Interviewer: The target is the HD subdomain of a bacterial metal-dependent phosphohydrolase.

Target sequence: MIEEIILKMIEYFDGDIKRINHAIKVYQFAKLISSRENMKEDEYKGLEIAAILHDIGIKNAERKYNSSAGNYQEIEGPEVAEELLNEFNIDKDTIERIKFLIGNHHSYNNIDKIDFQILIESDFLVNIDEDNIEIEAIKIIKDKYFKTNIGIKLIESMYINKKIK

Starting binder: MTDKEKIEKLYEIAKEQLKEEGEPPQPEDDMYEVKLLNVFVKLMKEEGSDEETEDRMERKFFKFVQ

The two are predicted to dock like this:
Amino acid sequence: MIEEIILKMIEYFDGDIKRINHAIKVYQFAKLISSRENMKEDEYKGLEIAAILHDIGIKNAERKYNSSAGNYQEIEGPEVAEELLNEFNIDKDTIERIKFLIGNHHSYNNIDKIDFQILIESDFLVNIDEDNIEIEAIKIIKDKYFKTNIGIKLIESMYINKKIK
Amino acid sequence: MTDKEKIEKLYEIAKEQLKEEGEPPQPEDDMYEVKLLNVFVKLMKEEGSDEETEDRMERKFFKFVQ
Repeated sequence: MIEEIILKMIEYFDGDIKRINHAIKVYQFAKLISSRENMKEDEYKGLEIAAILHDIGIKNAERKYNSSAGNYQEIEGPEVAEELLNEFNIDKDTIERIKFLIGNHHSYNNIDKIDFQILIESDFLVNIDEDNIEIEAIKIIKDKYFKTNIGIKLIESMYINKKIK
Repeated sequence: MTDKEKIEKLYEIAKEQLKEEGEPPQPEDDMYEVKLLNVFVKLMKEEGSDEETEDRMERKFFKFVQ
């Protein structure tokens, strides 16, 4: 099922390689960070799907509003995700959680549960590189937003404590 | 100049620098405040303050834009 959803995301972005690669990286970091968390099976599955599809609203946001701004993505993403997931046999509560995560993944002050926390950390790990964030800012992001054991180890290993010059 | 006055001055400079980028971020963008912090960090490096002073000011700045 997860592999089929990844293929659907790739088809949906239709050659937007940057967005495709971003989604795949966020998905992999979400798996790593969640590997030491005590999550229920449906909660974990919902997180995986939300990570794959979290930016799925960008295409419609750009088409409808001529903007990829986060508020427009949050409006468009849940509907695109629900349509894309309709052919999969996923229970209603899991679909609603996925829609919530996609519709709120830019709202860092209202993280309610561990799945949302993991999604936010995973997205930061990818965005820090893509946006060339300075180490001084990375340290502040870590202190403010990173809470999971593995997420902290990843941001430190990848960006703060690196030995390569 | 007080920390508050310096932060407010550099905030206006950082906003203007972001507007001049080829693809300027919008205030509603999820990374906007982080990108502001990133510019503020670069501005503080230019002043030659010690690392502890820079870190203190950068953390105050990030609270200010939140």

Designer: Every structure here, and every gain, loss or lack of change, is computed rather than measured.

Interviewer: What happens with Glu54 to Ile, in the binder's third helix?

Designer: It is predicted to bind worse, so the start remains the working design. Glu54 has no lasting contact, whereas Ile reaches target Glu136. However, binder Val34, Lys35 and Asn38 lose packing against the target, which may outweigh that gain.

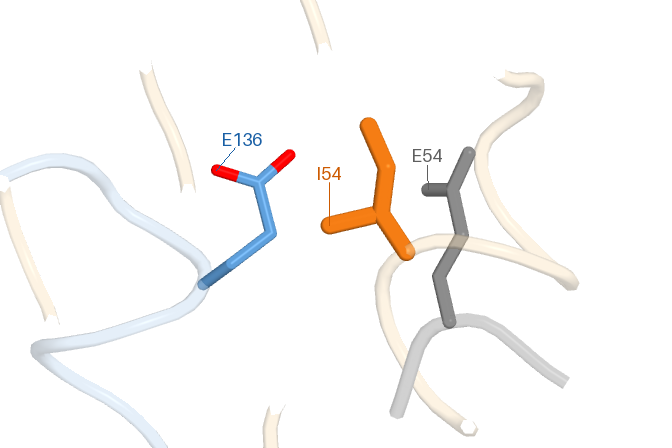
Glu54 to Ile beside target Glu136, with the old side chain gray, the new one orange and the target blue. Each close-up shows one of several predicted models, with close polar atoms joined by dashes; only those that persist from model to model count as bonds in the text.

Interviewer: And Phe62 to Trp, in the same helix?

Designer: That variant is predicted to bind far worse. Phe62 rests against target Ile140, Lys144 and Tyr145. Trp keeps only Ile140 and the binder shifts, suggesting that the larger ring does not fit.

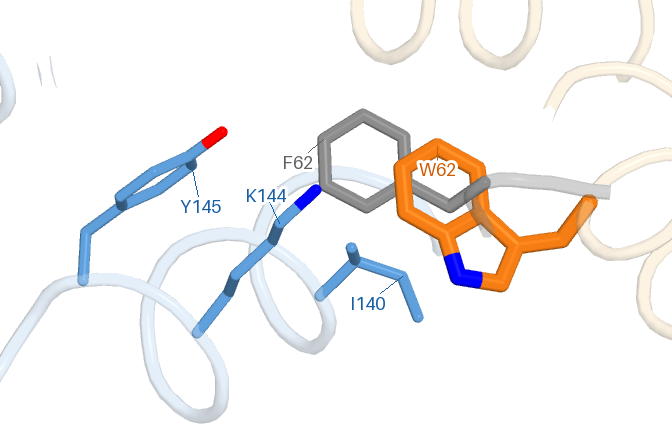
Phe62 to Trp with target Ile140, Lys144 and Tyr145.

Interviewer: What about Glu33 to Gln, in the binder's second helix?

Designer: It is predicted to bind better and becomes the working design. Neither residue steadily touches the target, so the contacts offer no direct explanation. Nearby, binder Asp29 and the Asp30 backbone gain hydrogen bonds to target His106. Removing a negative charge may help this acidic stretch settle differently.

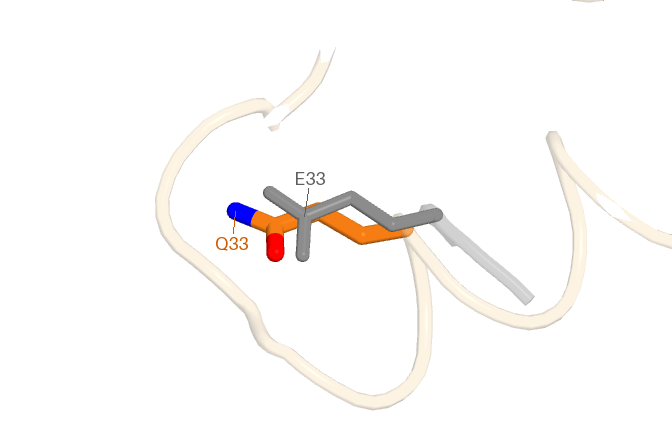
Glu33 to Gln, with no target residue close enough to draw.

Interviewer: How does Glu54 to Ile fare with Gln33 in place?

Designer: Now it is predicted to bind better, and it is carried forward. In this background Glu54 lies near target Glu136, so Ile plausibly replaces repulsion with packing, although binder Arg59 loses its salt bridge to target Asp143. The same edit can have opposite effects in slightly different designs.

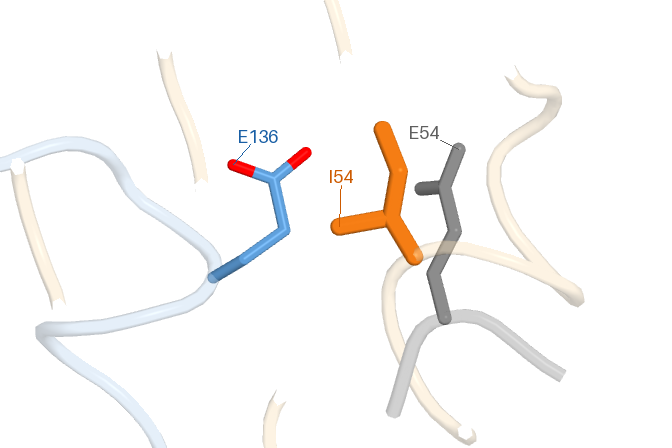
Glu54 to Ile in the Gln33 background, beside target Glu136.

Interviewer: The next step is Lys35 to Glu, in the second helix.

Designer: Predicted binding is far worse. Lys35 only grazes target Asp131, while Glu presses a negative charge against it, probably causing repulsion. Hydrogen bonds from binder Asp29 to target His106 and from binder Asp30 to target Tyr145 also disappear.

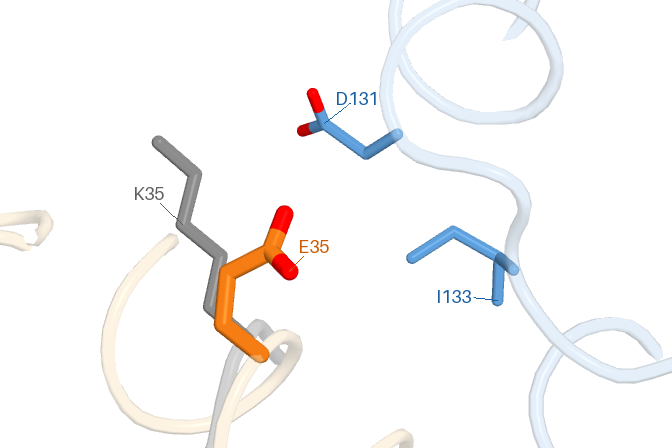
Lys35 to Glu near target Asp131 and Ile133.

Interviewer: What does Val41 to Ser do, further along that helix?

Designer: The design is predicted to bind much worse. Val41 lies against target Glu134 and Glu136, and Ser retains only Glu134. Even glutamates have hydrocarbon segments, which a branched nonpolar side chain probably covers better than a small polar one.

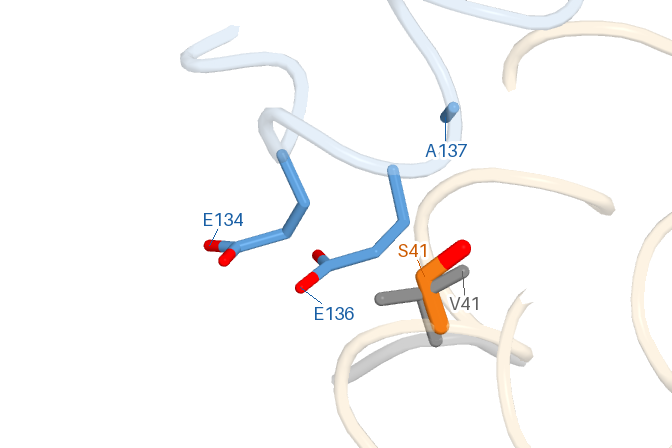
Val41 to Ser with target Glu134, Glu136 and Ala137.

Interviewer: And Asn38 to Ile, a turn earlier?

Designer: This is predicted to bind far worse. Asn38 sits against target Ile133 and hydrogen-bonds to the backbone of target Glu134. An Ile side chain cannot make that bond, a likely cause, but the variant cannot be placed reliably enough to describe its contacts.

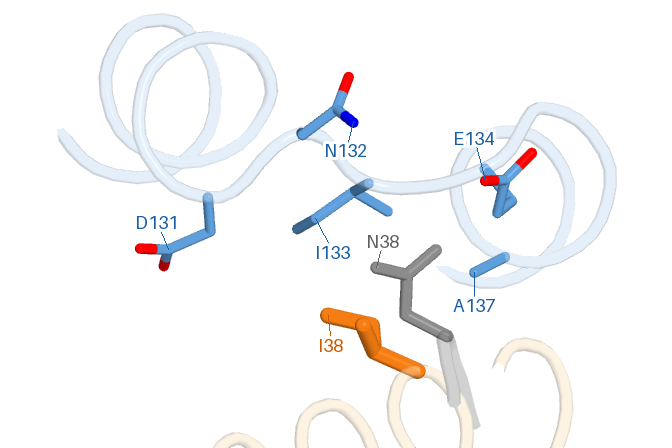
Asn38 to Ile near target Asn132, Ile133 and Glu134.

Interviewer: What about Asn38 to Lys?

Designer: It too is predicted to bind far worse, and its position on the target is uncertain. Lys can donate hydrogen bonds, but may be too long to meet the target backbone where Asn does.

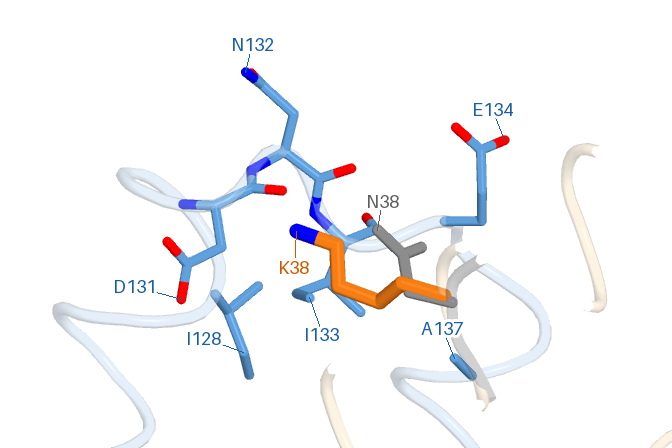
Asn38 to Lys, laid onto the earlier design's pose, near target Asp131, Ile133 and Glu134.

Interviewer: How about Asp30 to Gly, at the start of the second helix?

Designer: Gly is predicted to bind better and joins the working design. Asp30 touches and hydrogen-bonds to target Tyr108 and Tyr145. Gly instead makes a backbone-to-backbone hydrogen bond with target His106, which binder Met31 now touches too. Losing the side chain may let the main chain fit more closely.

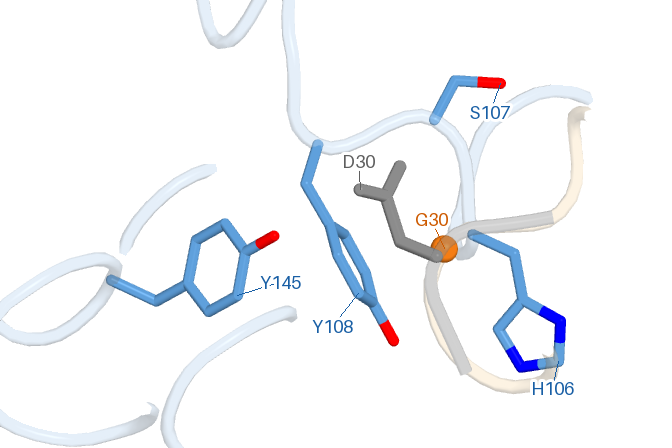
Asp30 to Gly with target His106, Ser107, Tyr108 and Tyr145.

Interviewer: And Asn38 to Gly on that design?

Designer: The prediction is much worse binding. The contact with target Ile133 and the bond to Glu134 vanish, leaving only glancing contact with target Glu136, Ala137 and Ile140. Gly may also loosen the middle of the helix.

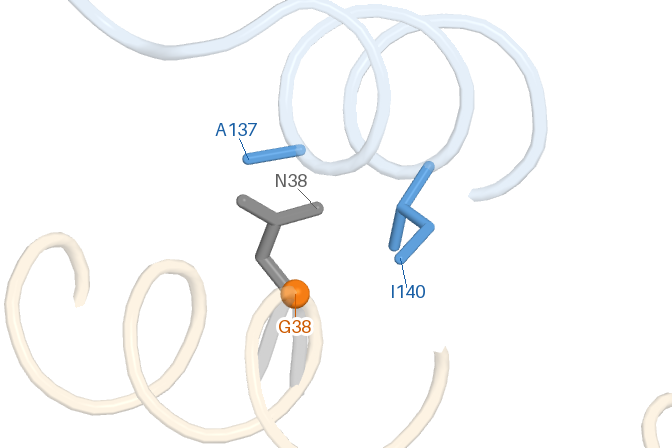
Asn38 to Gly near target Ala137 and Ile140, with the old binder laid onto the new pose.

Interviewer: What comes of Val41 to Asn?

Designer: It is predicted to bind far worse. Val's packing against target Glu134 and Glu136 gives way to faint contact with Glu136 and Ala137, and binder Ile54 also loses target Glu136. As with Ser, a polar group seems a poor substitute for Val's compact nonpolar surface.

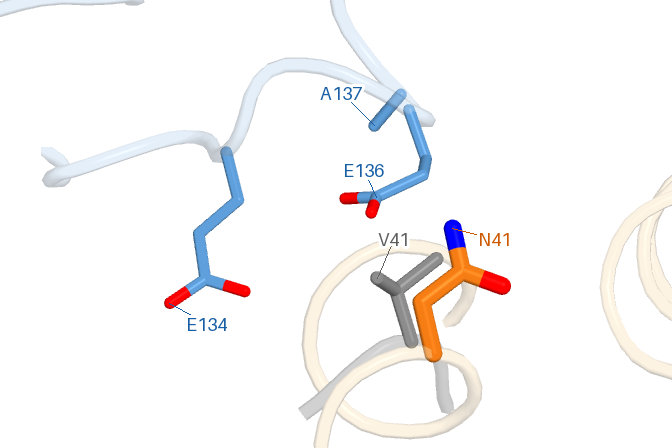
Val41 to Asn with target Glu134, Glu136 and Ala137.

Interviewer: And Asn38 to Lys, now that Gly30 is present?

Designer: Again it is predicted to bind far worse, with no dependable placement. A positive charge near this acidic target loop apparently cannot replace Asn's bond to the Glu134 backbone.

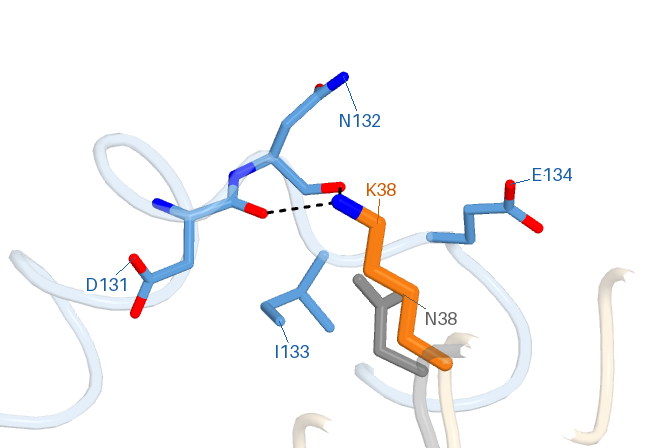
Asn38 to Lys beside target Asp131, Asn132, Ile133 and Glu134.

Interviewer: The next step is Leu37 to Ala, also in the second helix.

Designer: That is predicted to bind worse. Leu37 covers target Ala137 and Ile140, while Ala makes no lasting contact. It is probably too short to reach this hydrophobic patch.

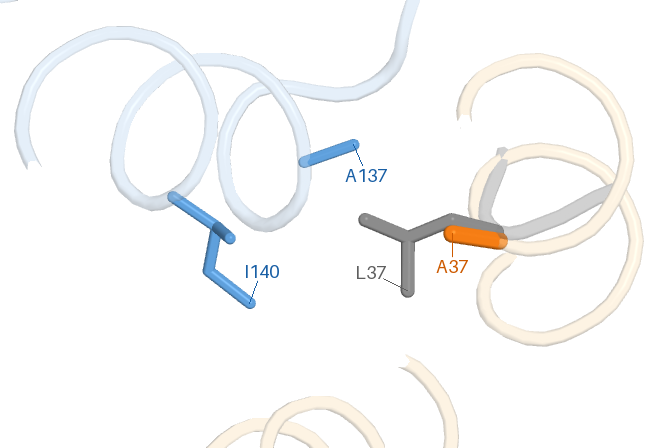
Leu37 to Ala opposite target Ala137 and Ile140.

Interviewer: What about Lys42 to Arg, in the same helix?

Designer: Predicted binding is about the same, so Lys stays. Both lie against target Glu134, and Arg adds a salt bridge to it and a hydrogen bond to the target's Asn132 backbone. Those additions bring no evident benefit, perhaps because water competes for the same groups.

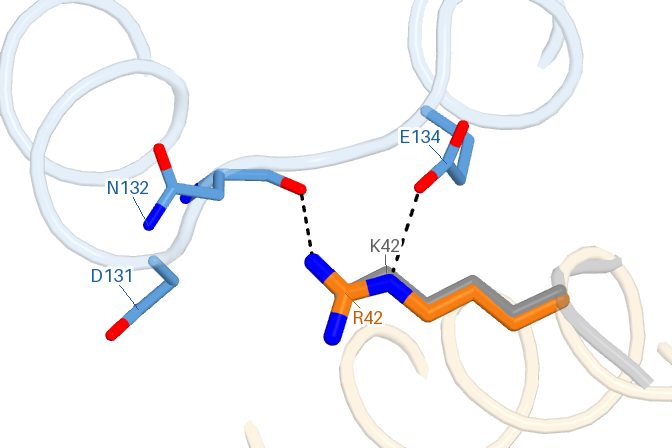
Lys42 to Arg with target Asp131, Asn132 and Glu134.

Interviewer: And Glu58 to Lys, in the third helix?

Designer: It is predicted to bind about equally well and is not kept. Either side chain leans on target Glu136 and Ile140. Lys adds a hydrogen bond to the Glu136 backbone, while binder Arg59 loses target Ile140. Packing may matter more than charge here.

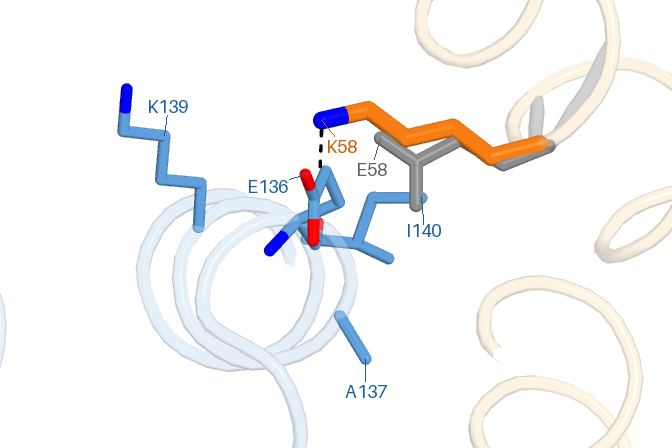
Glu58 to Lys near target Glu136, Ala137, Lys139 and Ile140.

Interviewer: How does Asp29 to Thr fare, in the loop before the second helix?

Designer: The variant is predicted to bind worse. Asp29 touches and hydrogen-bonds to target His106, despite lying near target Glu74. Thr removes that pairing of like charges but contacts target Asn71 instead, suggesting that holding His106 is worth some repulsion.

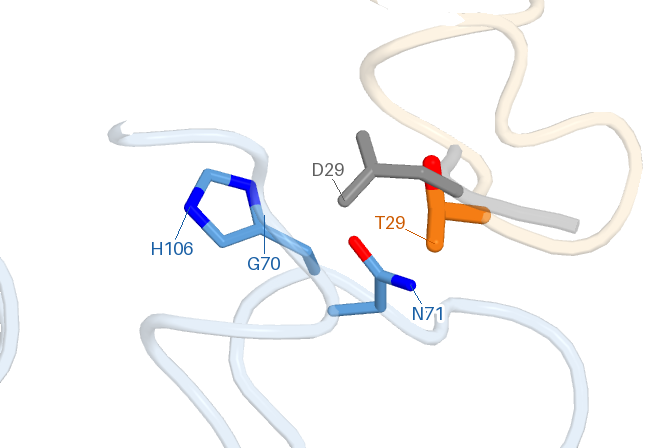
Asp29 to Thr with target Gly70, Asn71 and His106.

Interviewer: And Met31 to Leu, early in the second helix?

Designer: Predicted binding is essentially unchanged, so Met stays. Leu keeps Met's contacts with target His106 and Asn127 but loses Phe124, which appears tolerable when another hydrophobic side chain fills the space.

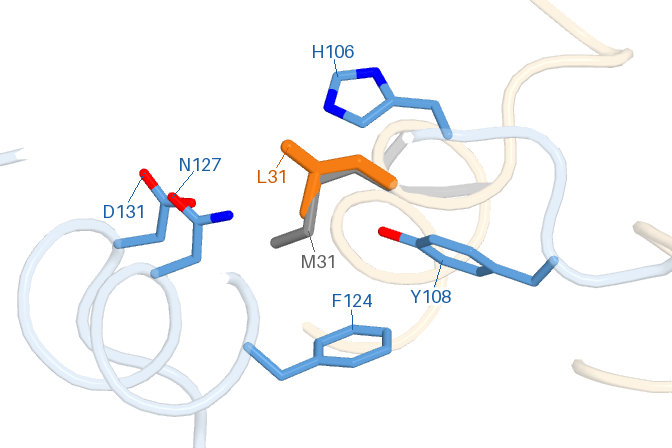
Met31 to Leu near target His106, Phe124 and Asn127.

Interviewer: Which design comes out best overall?

Designer: The one carrying Asp30 to Gly, Glu33 to Gln and Glu54 to Ile. It is predicted to bind far better than the start, with a confidently modelled interface.

Final sequence: MTDKEKIEKLYEIAKEQLKEEGEPPQPEDGMYQVKLLNVFVKLMKEEGSDEETIDRMERKFFKFVQ

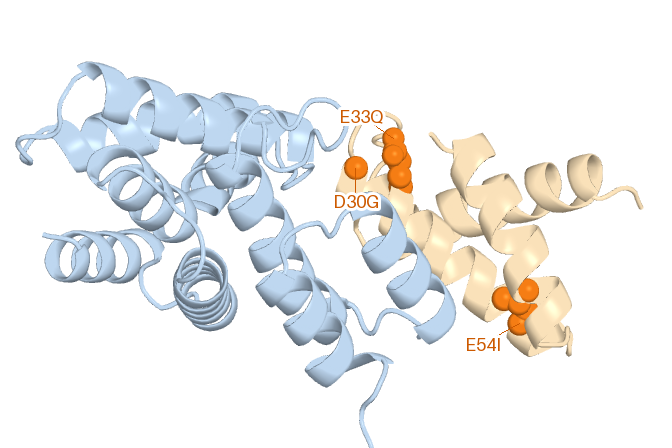
The final complex, with the target pale blue, the binder pale orange and the changed side chains as orange spheres.

Interviewer: So what does this target want from a binder?

Designer: The predictions favor a short amide at binder position 38, bonded to the target's Glu134 backbone, amid well-sized nonpolar side chains: Leu37 on target Ala137 and Ile140, Val41 on target Glu134 and Glu136, and Phe62 on target Ile140, Lys144 and Tyr145. Binder Lys45 forms salt bridges with those two glutamates, though no edit tests it.

Near target His106, they favor binder Asp29 for its hydrogen bond, Gly30 for backbone contact, and Met or Leu at 31. They also prefer neutral Gln at binder position 33 and, with it present, Ile at 54. Position 42 accepts Lys or Arg, and 58 accepts Glu or Lys.

They disfavor replacing binder Asn38 with Ile, Lys or Gly, making Val41 polar, shortening Leu37, enlarging Phe62 to Trp, or placing an acid at 35 beside target Asp131.